# Substitutions in a minibinder against a Flavobacteriales KTSC domain

The target was a KTSC domain-containing protein from a Flavobacteriales bacterium: MRSLFLLSGLLVGLWAHGQDCYDLSGNSSWISLACHYDDGRMLIRMQGNDYVFCGVPSSIFNGLIRADSPGEYYQAYIKGRYSCY

The starting design was a 94-residue minibinder: SEEEAVLAALKAIVHAIFDIPPDEDSNPLVDYLFGLLEYLIQQYGLSEAARDFLRSKLRFQEDYQRTEPWREESEQEKRNIRRRMERLRRLAEQ

Here is the predicted structure of the unmutated complex.
């Protein structure tokens, strides 16, 4: 019984900590947030709206959050790619 | 040093300019930032390090314009990026 509860709690905890979110408002006038999830989804908040991308490698996400110009990076490497449909 | 601080400020302004989406023909923030850049250059001159930085930014944008994502950009966005590049090119050649 103790092991079953621990497994339940562990699975929920791991799923809830399976995302990385970064505030980009210090480096961009229009991109304020980017999050990457373990299932390859990425959320980008642009001009106050949330946009979801799919099949995004960690390398692309890491490039965005480390970019000196996040808007330029978005245009070159993300825009028009990684559609969820 | 002053030279290092001026170079850092110039880089920050250029990064901010190209961060802004090119979806408006007349963006007042873009114009303001170019005005700031021109003022900075007028006051402190354009060091060789700053000139090299501007040239490398232009090369990056030229390389991007040979890609498939660029070909799929709207004519308005293409025009606006080209205008930013031309303004930057004129500054780099002074």
């Amino acid at each position: 019984m103790r092991s079953l509860f621990l497994l339940s709690g562990l699975l929920v905890g791991l799923w809830a900590h399976g995302q990385d979110c970064y505030d980009l408002s210090g480096n961009s006038s229009w991109i304020s947030l980017a999050c990457h999830y373990d299932d390859g989804r990425m959320l980008i908040r642009m001009q106050g709206n949330d946009y979801v991308f799919c099949g995004v490698p960690s390398s692309i996400f890491n490039g965005l959050i480390r970019a000196d110009s996040p808007g330029e990076y978005y245009q070159a490497y993300i825009k028009g790619r990684y559609s969820c449909y | 040093s002053e030279e290092e601080a001026v170079l850092a400020a110039l880089k920050a302004i250029v990064h901010a300019i190209f961060d802004i989406p090119p979806d408006e023909d007349s963006n007042p923030l873009v114009d303001y930032l170019f005005g700031l850049l021109e003022y900075l250059i007028q006051q402190y001159g354009l060091s060789e390090a700053a000139r090299d930085f501007l040239r490398s930014k232009l090369r990056f944008q030229e390389d991007y314009q040979r890609t498939e994502p660029w070909r799929e950009e709207s004519e308005q966005e293409k025009r606006n990026i080209r205008r930013r590049m031309e303004r930057l090119r004129r500054l780099a050649e002074q």

The target site comprised helical residues P70, G71, E72, Q75, A76 and Y77, and loop residues N27 to W30, D68, S69, K79 and R81. The binder approached it with its first and third helices, adjoining loops and a charged C-terminal region. All structures and binding outcomes described here were computed, not measured.

## D19Y/K57H

The first candidate, D19Y/K57H, was predicted to bind far worse than the starting design. Binder D19 had hydrogen-bonded through its side chain to target S28, S29 and G71, and through its backbone to W30 and S69. Binder K57 had formed a salt bridge with target E72. No reliable complex emerged, plausibly because tyrosine was too bulky and histidine too short and weakly charged.

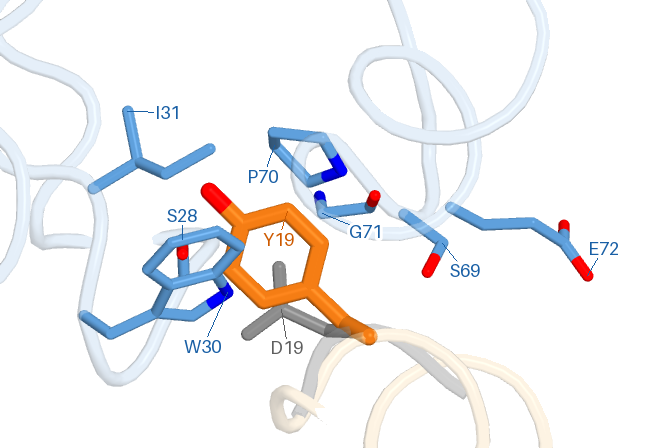
D19Y overlaid on the earlier pose near target S28, W30, S69 and G71, with the old side chain gray, the new one orange and target residues blue. Only one of the repeated predictions is pictured each time, with dashes for its possible hydrogen bonds; a bond that most other predictions lack is treated as absent in the text.

## D19E/Q61F/E77L

D19E/Q61F/E77L was also predicted to bind far worse, and its placement was uncertain. Glutamate kept the charge at binder position 19 but lengthened the side chain. Phenylalanine could not reproduce Q61's hydrogen bond to target E72, nor leucine E77's salt bridge to target K79.

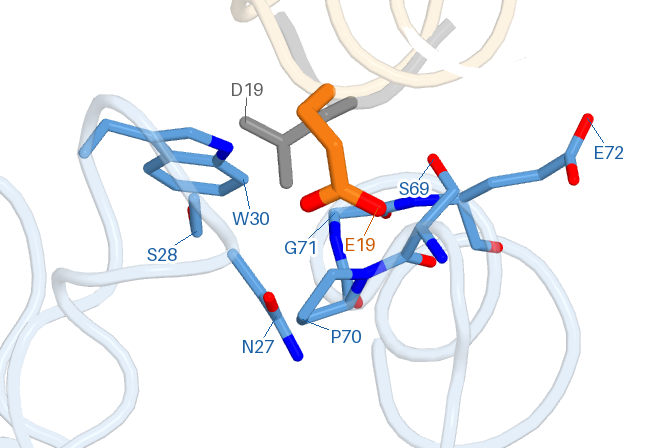
D19E overlaid on the earlier pose near target S28, W30, S69 and G71.

## H15N/Y64F

With H15N/Y64F, the binder was predicted to bind far better. In helix 1, N15 retained histidine's contact with target D68 and its backbone hydrogen bond to S69, and now also nestled against S69. In helix 3, F64 gave up tyrosine's hydrogen bond to the backbone of target Q75 and rested against both Q75 and A76. Closer packing may explain the gain, although neither substitution was tested alone. This became the best design so far.

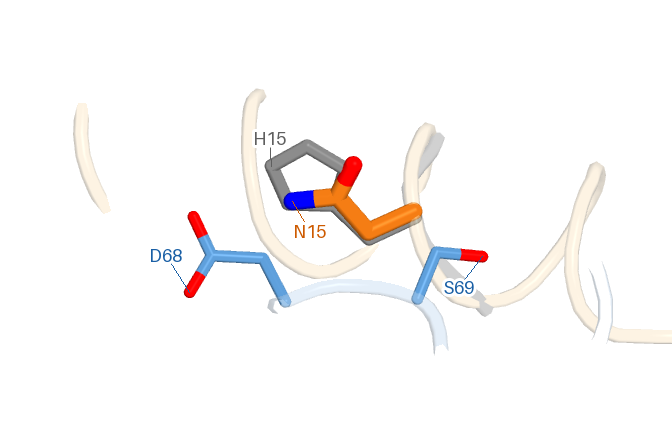
H15N beside target D68 and S69.

## I20T/K57R

I20T/K57R was predicted to bind far worse than that design. Binder loop position 20 only grazed the target before and after, and R57 preserved the salt bridge to target E72 but lost lysine's packing. N15 also stopped packing against target S69, and D19 lost a hydrogen bond to S29, suggesting that the disturbance spread to helix 1.

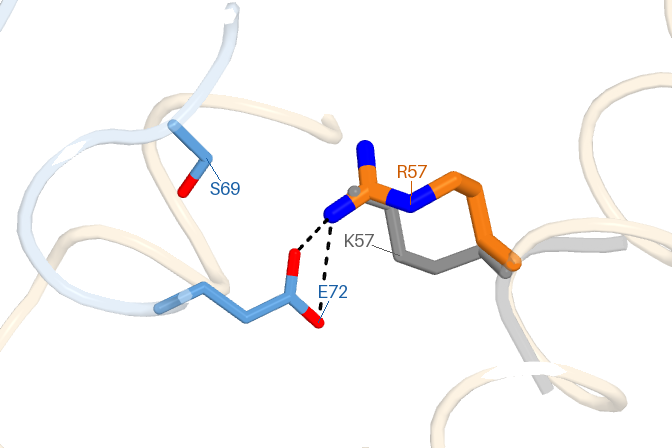
K57R beside target S69 and E72.

## E2R/P69Y

The E2R/P69Y candidate was predicted to bind worse. Binder position 2 had no lasting target contact in either form. In helix 4, Y69 kept proline's packing against target R81 and added a hydrogen bond to it, so the contacts did not explain the decline.

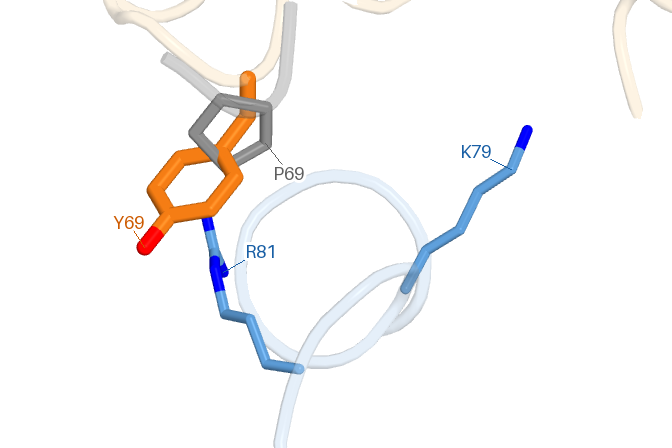
P69Y beside target K79 and R81.

## F18Y/F60H

For F18Y/F60H, the prediction was far worse binding, without a dependable complex. Both binder phenylalanines had lain against target E72, and F60 also covered A76 and Y77. More polar rings may have been costly to bury there.

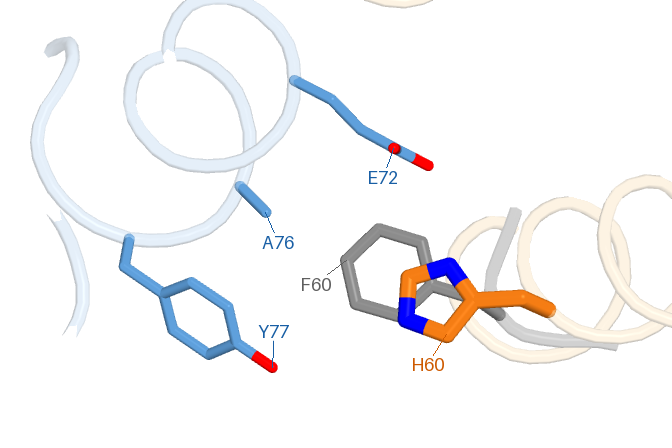
F60H beside target E72, A76 and Y77.

## N15F/D19M/E73R

N15F/D19M/E73R was predicted to bind far worse and could not be placed convincingly. It put a large ring where N15 had fitted against target D68 and S69, and removed the carboxylate of D19. It also reversed the charge of binder loop residue E73, previously paired with target K79. Any of these could have contributed.

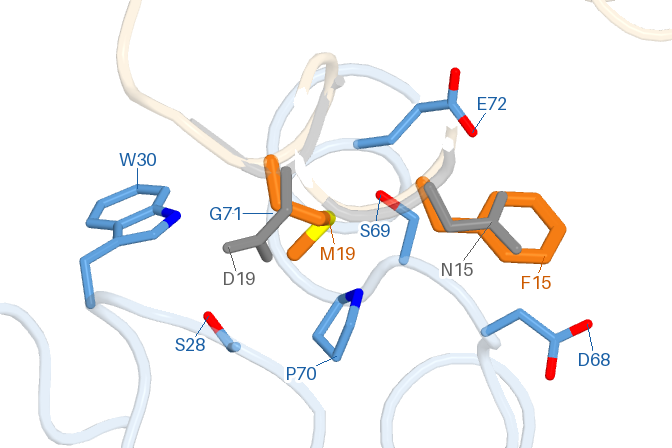
D19M and N15F overlaid on the earlier pose near target S28, W30, D68 and S69.

## D19E/I20L/E73I

Far worse binding was likewise predicted for D19E/I20L/E73I, whose position on the target was unresolved. Binder I20 had only brushed target S29 and W30. The likelier causes were the extra reach of E19 and the inability of I73 to pair with target K79.

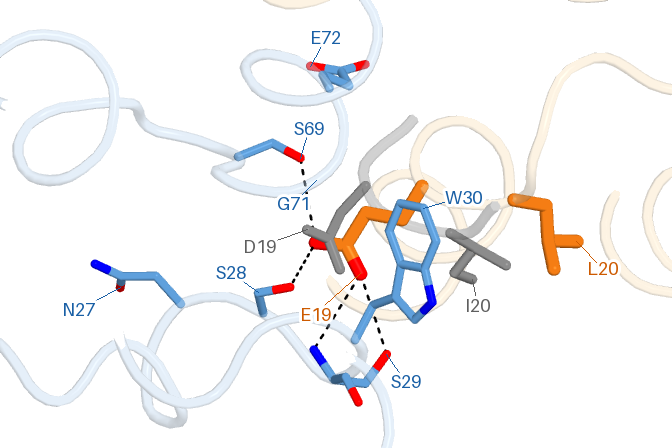
D19E and I20L near target S28, S29, W30 and G71.

## D19L/I20K/P69Q

D19L/I20K/P69Q was predicted to bind far worse, again with no trustworthy arrangement. Leucine resembles aspartate in shape but cannot accept its hydrogen bonds from target S28, S29 and G71. The effects of adding a charge at binder position 20 and replacing the proline against target R81 could not be separated from that loss.

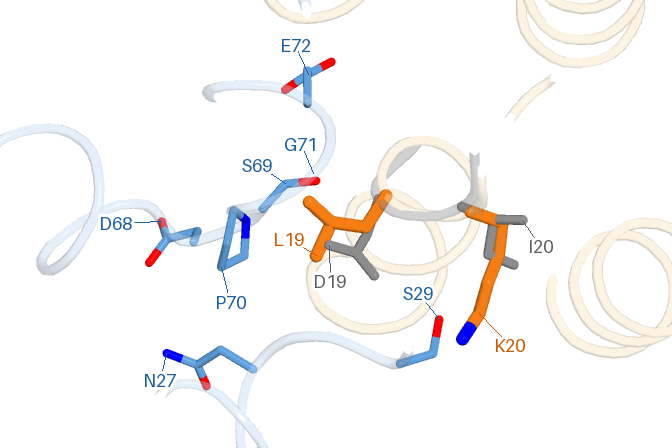
D19L and I20K overlaid on the earlier pose near target S29, S69 and G71.

## N15L/F18D/E73D

The N15L/F18D/E73D candidate was predicted to bind far worse and yielded no credible complex. Binder D18 replaced a ring lying against target E72 with a potentially repulsive charge. L15 brought a nonpolar group to target D68 and S69, while D73 had less reach toward K79.

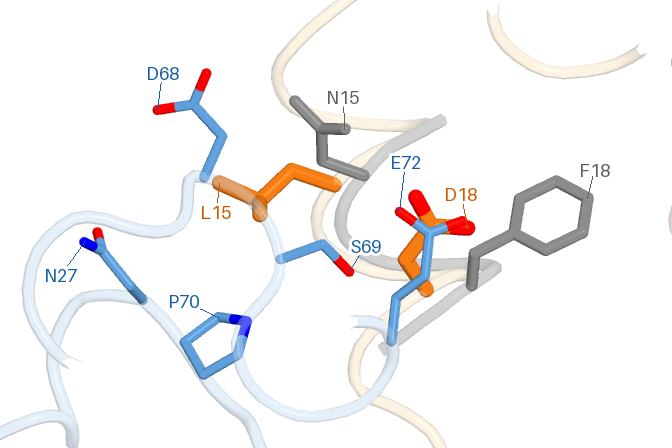
F18D and N15L overlaid on the earlier pose near target D68, S69 and E72.

## N15D/I41A/F64A

N15D/I41A/F64A, too, was predicted to bind far worse. Binder D15 kept asparagine's contacts but placed a negative charge close to target D68, and A64 lost the ring's contact with Q75 and A76. Repulsion and lost packing were both plausible causes. Position 41, in helix 2, made no sustained target contact.

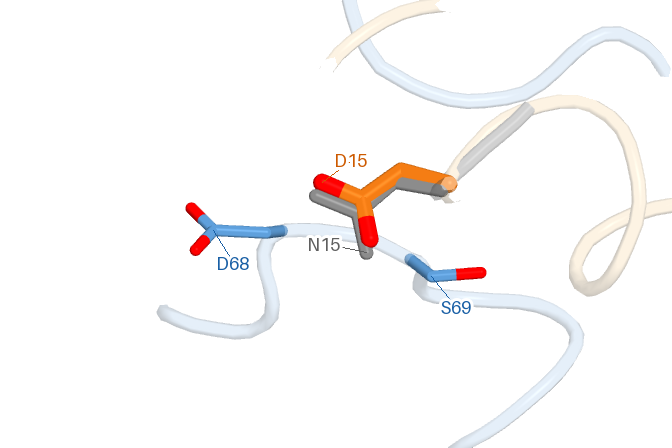
N15D beside target D68 and S69.

## N15S/F64S

Introducing N15S/F64S gave a design predicted to bind far worse, with uncertain geometry. Serine was probably too small to replace binder N15 against target D68 and S69, F64 against Q75 and A76, or both.

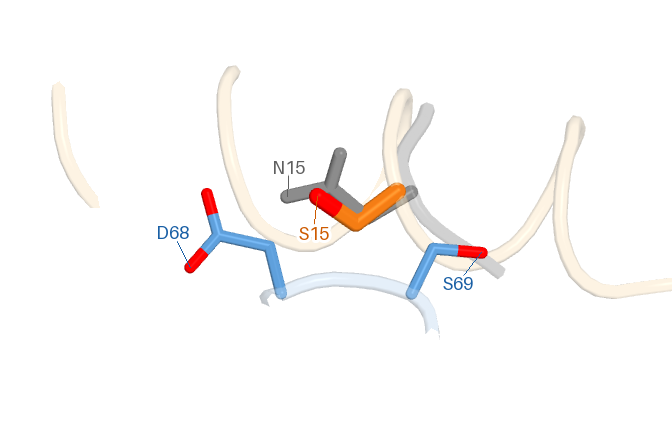
N15S beside target D68 and S69.

## Y39A/Q61W/P69Y

Y39A/Q61W/P69Y was predicted to bind better and became the best design so far. In helix 3, W61 preserved glutamine's hydrogen bond to target E72 while adding packing against E72 and Q75, as suits a broad ring bearing an NH donor. Binder E73 gained a hydrogen bond to target Q75. Y69 lay against target R81, as proline had, and position 39 had no persistent target contact. Since P69Y had also appeared in a less favorable candidate, Q61W was the likeliest contributor, though it was not isolated.

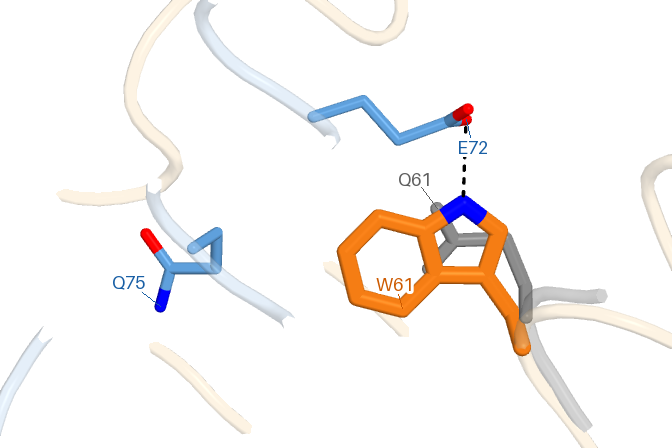
Q61W beside target E72 and Q75.

## D19E/E77N

On this new background, D19E/E77N was predicted to bind far worse. Binder E19 hydrogen-bonded to target W30 and S69 instead of S28, S29 and G71, and N77 lost the salt bridge to K79. The binder shifted, gaining contacts through K57, F60 and W61 but losing those of N15. The longer side chain at position 19 may have forced this rearrangement.

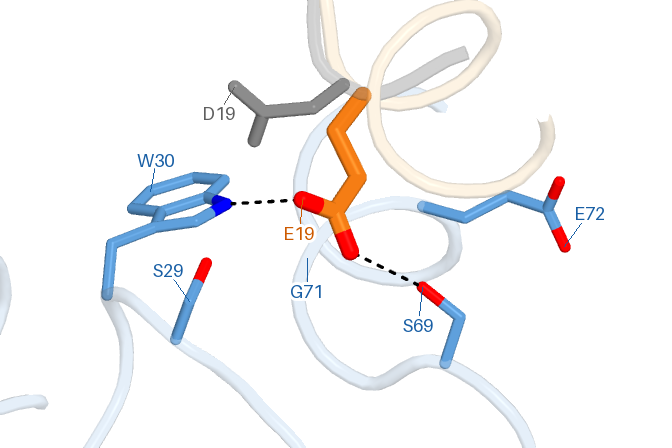
D19E near target S29, W30, S69 and G71, with the old binder overlaid on the new pose.

## S56A/E72R

S56A/E72R was predicted to bind about equally well and was not retained. Neither original binder residue had consistently touched the target, and R72 only skimmed target G80. Binder E73 lost its hydrogen bond to target Q75, suggesting that this bond mattered little.

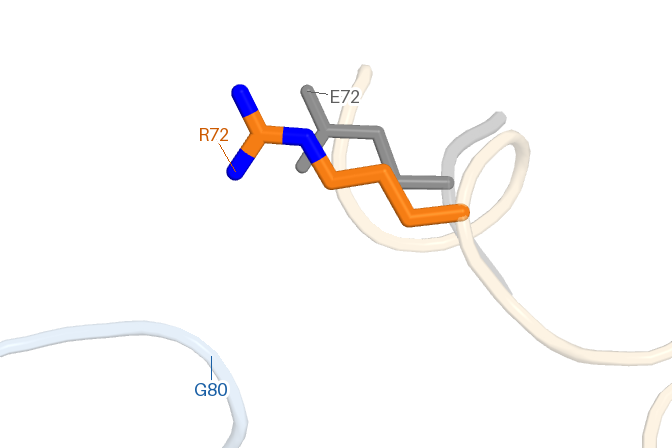
Binder substitution E72R beside target G80.

## Y69N/E73L/R83E

Y69N/E73L/R83E was predicted to bind worse. Binder N69 stayed against target R81 and added hydrogen bonds to it and to the A76 backbone, while binder E72 gained a salt bridge to R81. These gains apparently failed to offset L73's loss of the K79 salt bridge and Q75 hydrogen bond. Binder position 83 remained outside the interface.

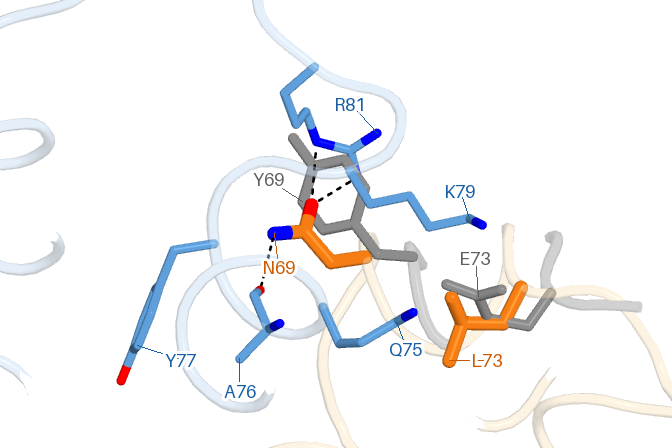
Y69N and E73L near target Q75, A76, K79 and R81.

## The final design and the target's preferences

The best design overall carried H15N/Y39A/Q61W/Y64F/P69Y and was predicted to bind far better than the start, with a confidently modelled interface: SEEEAVLAALKAIVNAIFDIPPDEDSNPLVDYLFGLLEALIQQYGLSEAARDFLRSKLRFWEDFQRTEYWREESEQEKRNIRRRMERLRRLAEQ

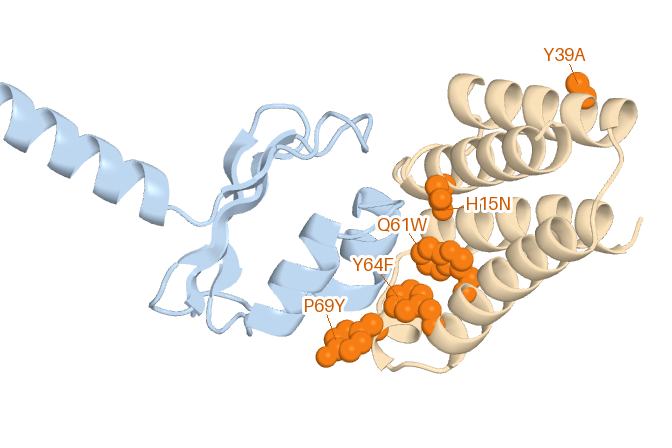
The final complex, with the target pale blue, the binder pale orange and side chains differing from the start shown as orange spheres.

Because substitutions were always combined, the preferences at individual positions are inferences. The predictions favored aspartate at binder position 19, hydrogen-bonded among target S28, S29, W30, S69 and G71. Every candidate replacing it, even with glutamate, fared far worse. Nearby, they favored neutral, polar N15 against target D68 and S69, with binder P21 and P22 resting on W30 and Q75.

Along the target helix, the predictions favored aromatic packing by binder F18, F60, W61 and F64, with K57 and W61 also supplying polar partners for target E72. At the edge, they favored acidic binder E73 and E77 facing target K79, whereas position 69 showed no clear preference. They argued against placing acids beside target D68 or E72, making rings 18 and 60 more polar, shrinking F64, or giving up the salt bridges to K79.